Side-chain swaps in a nanobody designed against an allophanate hydrolase-related protein

Target, an allophanate hydrolase-related protein from Actinomycetes (possibly a single domain): MGVFTQRGSSPVPPFASVTDATFLGPVRTAPRYRFWSFRDEFPGLEAVDADGWSVPGELYAVSYVVLRDRLLPLEPPELELSVIELADGSGSLSMRVRANVLAGAVEIRHPDGWLGHLAARNGS

Starting binder, a 120-residue nanobody (VHH): EVQLVESGGGLVQPGGSLRLSCAASGFTFSRYAMAWFRQAPGKEREFVAESISERNIFYGASVVGRFTMSRDDSKNTVYLQMNSLRAEDTAVYYCAAIKSLQLLLFSVYWGQGTLVTVSS

Structure prediction before any mutation:
Amino acid sequence: MGVFTQRGSSPVPPFASVTDATFLGPVRTAPRYRFWSFRDEFPGLEAVDADGWSVPGELYAVSYVVLRDRLLPLEPPELELSVIELADGSGSLSMRVRANVLAGAVEIRHPDGWLGHLAARNGS
Amino acid sequence: EVQLVESGGGLVQPGGSLRLSCAASGFTFSRYAMAWFRQAPGKEREFVAESISERNIFYGASVVGRFTMSRDDSKNTVYLQMNSLRAEDTAVYYCAAIKSLQLLLFSVYWGQGTLVTVSS
């Protein structure tokens, strides 16, 4: 199954959680999302009806077992697994923000997404 | 600040055993996957074992059946019991703390490493 996620600022060596993950390429969401930073630790998508944009990210193929047993148990409580729409109209799994968590979040508006946001923070 | 300190490395004969420890501080241990990696001279860092929790533990193919990882969240410590050691297990062994930031987006903190030499 496909998951949409972000590239980290540092390379992560292969380990058990990623041994069954296959990189499918850079992608963008449909223009129906806003993108939020939580303490500059992790981002999350918000599905919106208006004023959304196509958030850049990466698509990976993972097994159900890897998702259930290795990835989801460590996810932050502000996020929940959901189906999102990619720019080509296909669906993907990703993490969306839960209701009522945005009060402490900062909107990411950088066109290069998560890594652009982090780089601009250090350059400001 | 995240800190990881490995110990227990040394020189051992083939077929012997060693137990590595990694003391962790500066974070909520239960929110991290903990892992062991190793790096032999001139080679890339190789996955050895990963613990998502005390029960969800996964091993690299080269060590499965010989190495046992455990974690004690109450002591912020992980262990690697290495049995039936071979010359090819010679490497610097690194503890890693892995925070899932969002699915496959990870942040990794590394310890300094402890040298294990397997030689007759």

The site combined strands, helices and loops of the target. Binder CDR3 lay against target Thr5, Gln6, Pro43, Leu71, Glu75, Met95 and Trp114, CDR2 met target Arg70 and Leu74, and framework aromatics covered the target loop around Phe15. Both chains are numbered sequentially, without an antibody numbering scheme. All structures and outcomes were computed, and binding was never measured. Each design was made from the running best and compared with it.

The first design swapped Phe58→Leu in binder CDR2 and ranked about the same as the start. Leucine touched target Ala16 and Arg70 just as phenylalanine had, so the aromatic ring appeared dispensable. The swap was not kept.

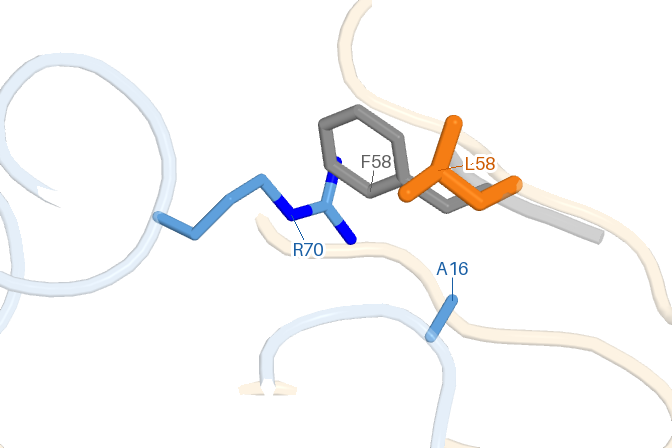
Phe58→Leu beside target Ala16 and Arg70, with the old side chain gray, the new one orange and target residues blue. These views use one predicted model apiece and draw its polar contacts as dashes; some don't hold up in repeat predictions, and the text doesn't count them.

With Phe106→Ser in CDR3, the modelled interface deteriorated. The phenylalanine had rested against target Phe15 and Val18, whereas serine only grazed Gly8 and Ser9. Binder Phe47 also lost target Phe15, and binder Gln102 lost a hydrogen bond to target Thr5. A small polar side chain probably left this hydrophobic patch poorly covered.

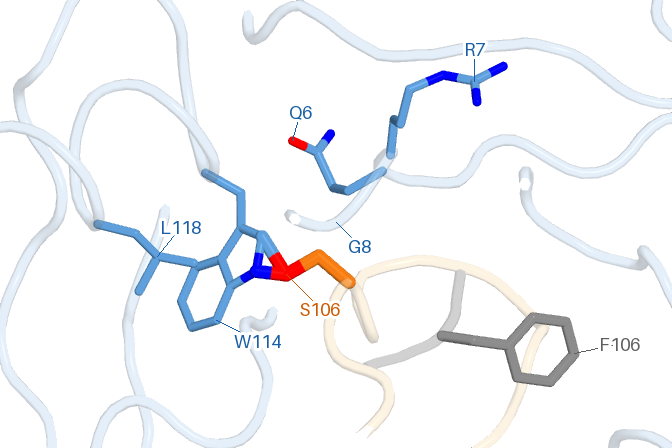
Phe106→Ser near target Gln6, Arg7, Gly8 and Trp114, with the old binder laid onto the new pose.

Phe106→Met left the ranking essentially unchanged. Methionine held target Phe15, though not Val18, and binder Val108 gained contact with Phe15 as binder Glu50 lost it. Together with the serine result, this suggested that position 106 needed nonpolar bulk more than a ring. The start remained the running best.

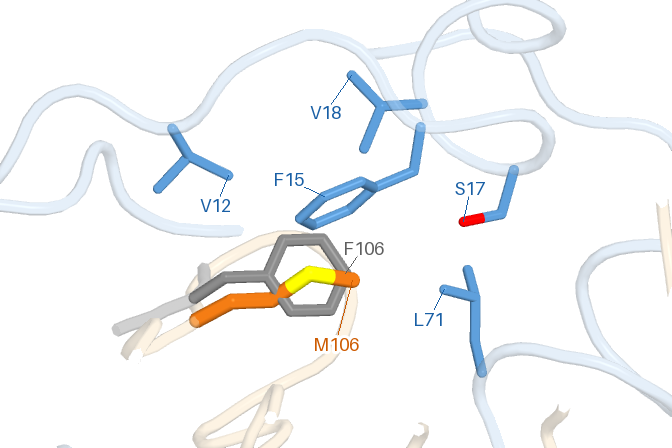
Phe106→Met with target Val12, Phe15, Val18 and Leu71.

Ile52→Val in CDR2 also made little difference and was set aside. Although one carbon smaller, valine still reached target Arg70 and Leu74. Binder Asn56 gained a hydrogen bond to the backbone of target Asp69, while binder Phe106 lost target Val18.

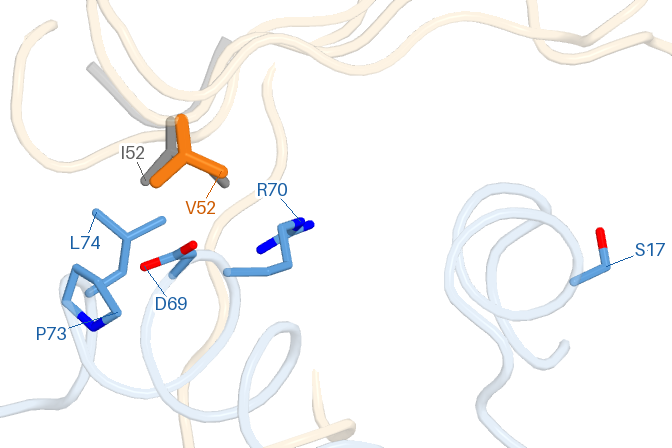
Ile52→Val with target Asp69, Arg70, Pro73 and Leu74.

The design carrying Leu103→Glu in CDR3 ranked far worse, and the model could not place it reliably on the target. Leucine had nestled against target Thr5, Ser94 and Met95, with its backbone hydrogen-bonded to Glu75. Burying a carboxylate in a largely nonpolar pocket, close to an acidic target residue, was probably too costly.

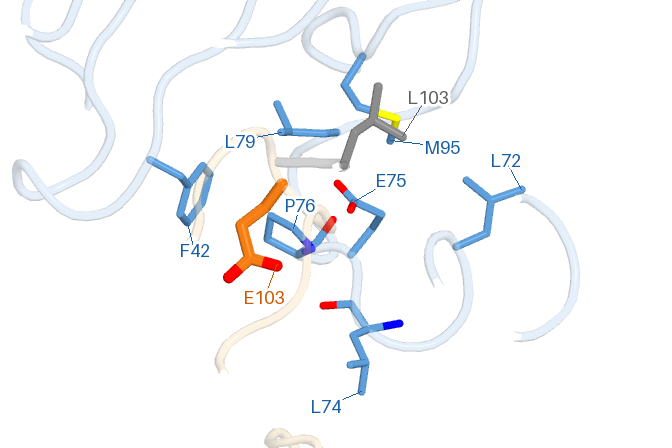
Leu103→Glu, laid onto the earlier design's pose, among target Leu72, Glu75, Leu79 and Met95.

Leu101→Gly in CDR3 improved the modelled interface and became the running best. Leucine had only brushed target Glu41, Phe42 and Pro76, and glycine was similarly peripheral. The gains came at neighbouring binder Gln102, which picked up contact with target Pro43, a hydrogen bond to Ser94 and a backbone hydrogen bond to Glu75. It lost a hydrogen bond to target Thr5, and binder Leu103 lost contact with that residue. Glycine may have let the loop settle differently in this sequence context.

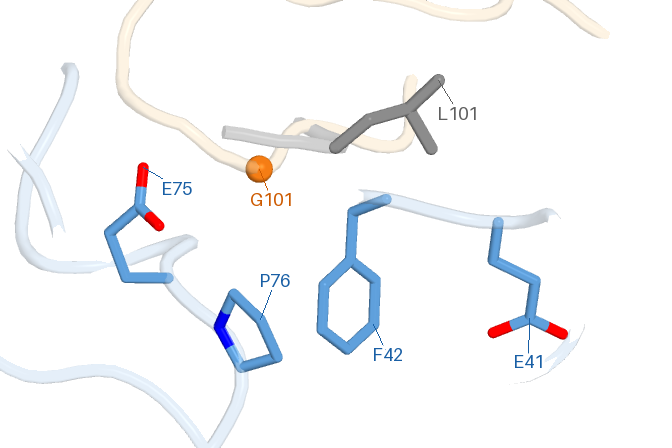
Leu101→Gly with target Glu41, Phe42, Glu75 and Pro76.

The next design combined Tyr32→Asp in CDR1 with Lys99→Tyr and Leu103→Val in CDR3, and ranked far worse, with no dependable pose. Tyr32 had been marginal, near target Leu74, but Lys99 had formed a salt bridge with target Glu41, and Leu103 had sat among target Val3, Leu71, Ser94 and Met95. Losing the charge pair and shortening the leucine were both plausible causes, which this design could not separate.

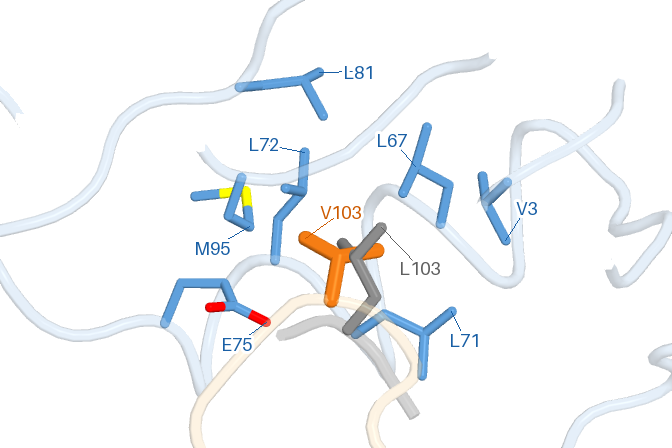
Leu103→Val with target Val3, Leu67, Leu71 and Met95.

Glu50→Arg and Ile52→Tyr in CDR2, together with Leu105→Arg in CDR3, caused a large deterioration, again without a credible complex. Glu50 had hydrogen-bonded to target Ser17, Ile52 had touched Arg70 and Leu74, and Leu105 had lain against Gln6, Phe42, Pro43 and Trp114. The swaps reversed a charge, added bulk and put a cation into an aromatic-lined site, and any of these could have contributed.

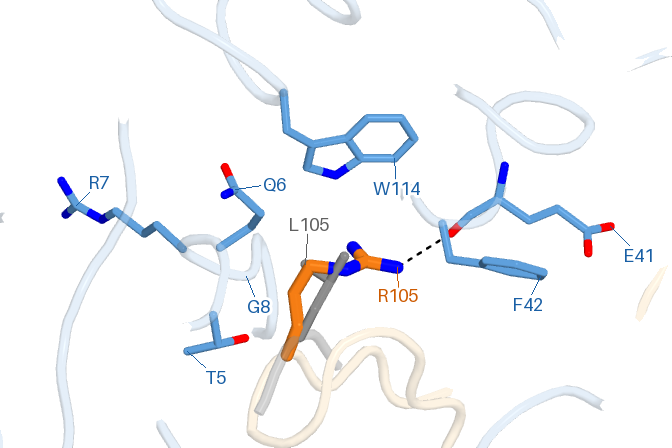
Leu105→Arg with target Gln6, Arg7, Phe42 and Trp114.

Leu105→Met alone ranked level with the running best and was not retained. Methionine, flexible and similarly nonpolar, preserved the contacts with target Gln6, Phe42, Pro43 and Trp114. Nearby changes appeared to offset one another: binder Gln102 and Leu103 regained their interactions with target Thr5, while Gln102 gave up Pro43 and its backbone bond to Glu75.

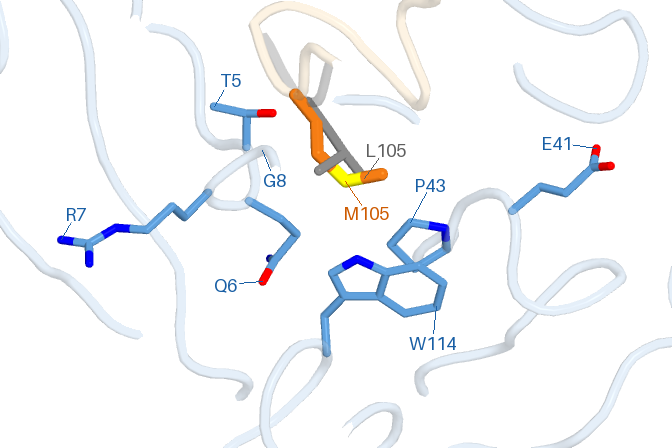
Leu105→Met with target Thr5, Gln6, Pro43 and Trp114.

A design with Ala33→Ile in CDR1, Asn56→Gln in CDR2 and Leu103→Val ranked far worse. Ile33 made firmer contact with target Leu74 than alanine had, but binder Ile52 lost that residue, and Gln56 drifted from its predecessor's slight contact with target Asp69. Val103 stayed in the pocket but no longer reached target Ser94, and binder Leu104 lost its backbone hydrogen bond to target Thr5. Valine had now appeared in two poor designs, making it suspect, although it was never tested alone.

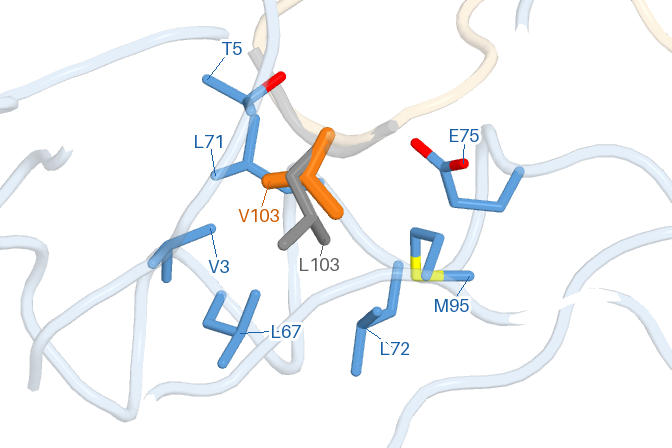
Leu103→Val with target Val3, Thr5, Leu71, Glu75 and Met95.

Ser100→Lys in CDR3 ranked better and joined Gly101 in the running best. Serine had only skimmed target Leu74 and Pro76, whereas lysine hydrogen-bonded to the backbone of target Arg70. Its length and terminal amine presumably let it reach a carbonyl oxygen that serine could not.

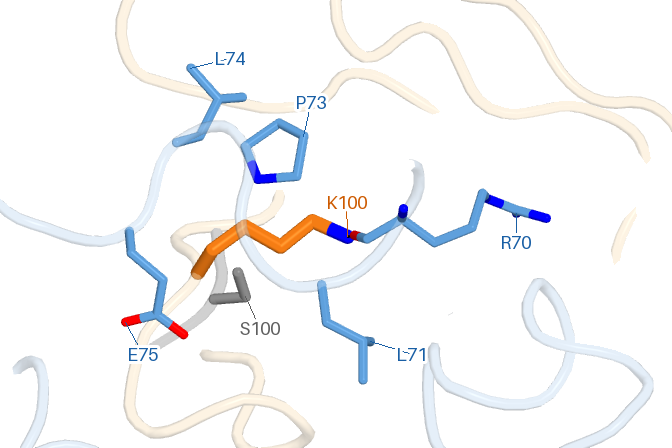
Ser100→Lys with target Arg70, Leu71, Pro73 and Leu74.

When Glu50→Gln, Gln102→Tyr and Leu105→Glu were made together, the modelled interface deteriorated sharply. Gln50 hydrogen-bonded to target Arg70 in place of Ser17. Tyr102 added contacts with target Phe4, Thr5 and Gln6 but lost the backbone bond to Glu75. Glu105 hydrogen-bonded to target Trp114 but lost Phe42 and Pro43. The new contacts evidently did not compensate, perhaps because a charge now occupied a hydrophobic site, though no swap was isolated.

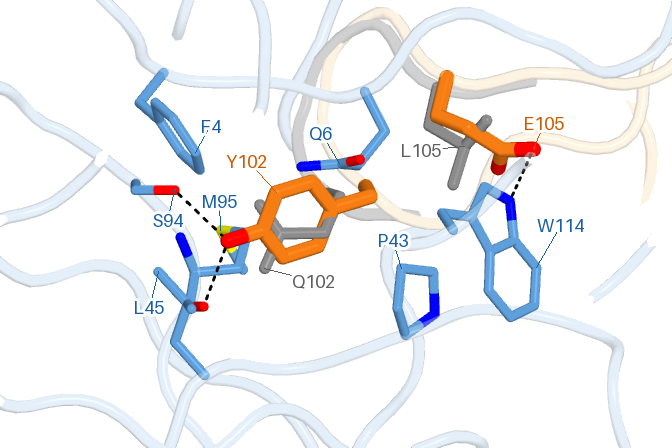
Gln102→Tyr and Leu105→Glu with target Phe4, Gln6, Pro43, Met95 and Trp114.

Phe58→Leu, this time with Gln102→Ala and Ser107→Asn in CDR3, improved the modelled interface, and all three swaps entered the running best. Leu58 kept target Arg70 and added Val18. Ala102 gave up glutamine's interactions with target Pro43, Ser94 and Met95 but retained the backbone hydrogen bonds to Thr5 and Glu75. Where serine had scarcely reached target Glu41, Asn107 hydrogen-bonded to its backbone and to Ser9. Binder Asn56 also gained a hydrogen bond to target Arg70, while binder Glu50 lost its bond to target Ser17. Leu58 had been neutral in the starting sequence, which pointed tentatively to the CDR3 swaps without establishing either.

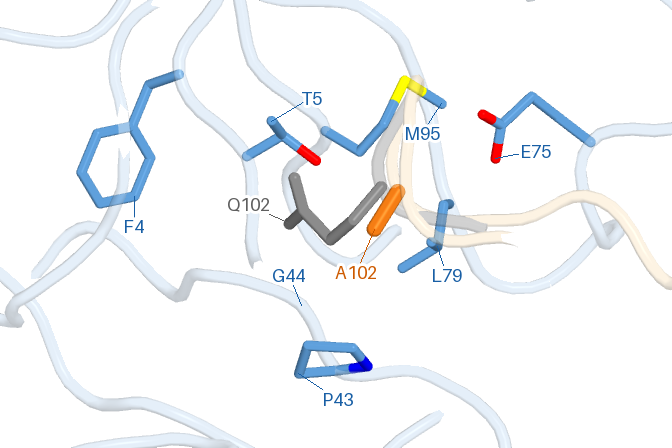
Gln102→Ala with target Phe4, Thr5, Pro43, Glu75 and Met95.

The reverse swap Gly101→Leu had no clear effect on the ranking, and glycine stayed. Unlike the loosely engaged glycine, leucine now leaned on target Glu41 and Phe42. However, binder Leu104 lost its backbone bond to target Thr5, and binder Leu105 traded target Pro43 and Trp114 for Phe42. Glycine's earlier advantage therefore seemed to depend on the surrounding sequence.

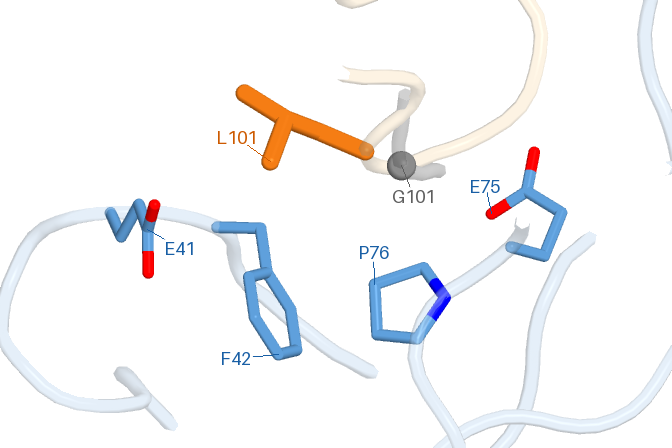
Gly101→Leu with target Glu41, Phe42, Glu75 and Pro76.

Ile52→Phe and Ile57→Asp in CDR2, combined with Leu105→Gln, ranked far worse. Phe52 touched target Arg70 instead of Pro73 and Leu74, Asp57 lost isoleucine's faint contact with Arg70, and Gln105 kept Gln6, Gly8 and Trp114 but lost Pro43. Binder Phe37 and Phe47 also came away from target Phe15 and Val18, respectively. Nonpolar contact thus thinned in several places, and no single swap could be blamed.

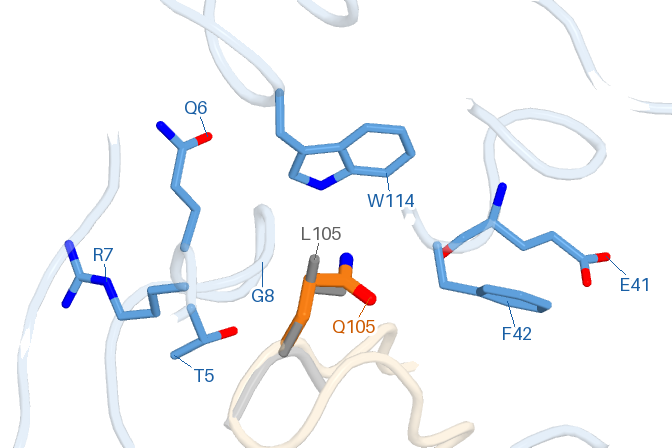
Leu105→Gln with target Gln6, Gly8, Phe42 and Trp114.

The best design overall carried Phe58→Leu, Ser100→Lys, Leu101→Gly, Gln102→Ala and Ser107→Asn. It ranked far better than the start, and its interface was predicted with confidence.

Final sequence: EVQLVESGGGLVQPGGSLRLSCAASGFTFSRYAMAWFRQAPGKEREFVAESISERNILYGASVVGRFTMSRDDSKNTVYLQMNSLRAEDTAVYYCAAIKKGALLLFNVYWGQGTLVTVSS

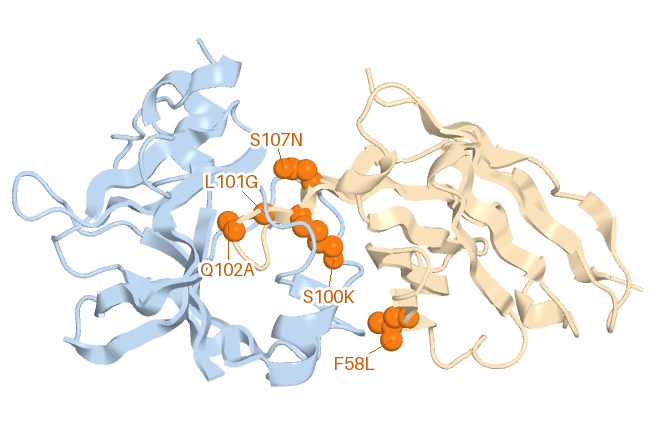
The whole final complex, with the target pale blue, the binder pale orange and side chains that differ from the start shown as orange spheres.

Overall, the predictions favored a hydrophobic CDR3 core at binder positions 103 to 106. They favored leucine at 103 against target Val3, Ser94 and Met95, leucine or methionine at 105 against Pro43 and Trp114, and phenylalanine or methionine at 106 against Phe15. Leu104, never varied, contacted target Tyr60 and Leu71, and the binder backbone at 102 to 104 hydrogen-bonded to target Thr5 and Glu75. Around this core, the preferred design had lysine at 100 reaching the target Arg70 backbone, small residues at 101 and 102, and asparagine at 107 engaging target Ser9 and Glu41, although the choices at 102 and 107 were never tested singly. In CDR2, aliphatic side chains sufficed at 52 and 58, and Glu50 ended in a salt bridge with target Arg70.

The predictions argued most directly against glutamate at 103 and serine at 106. Valine at 103, charged or polar residues at 105, aromatics at 52 and replacements of Glu50 or Lys99 occurred only in combinations that ranked far worse, so the case for avoiding each was less certain.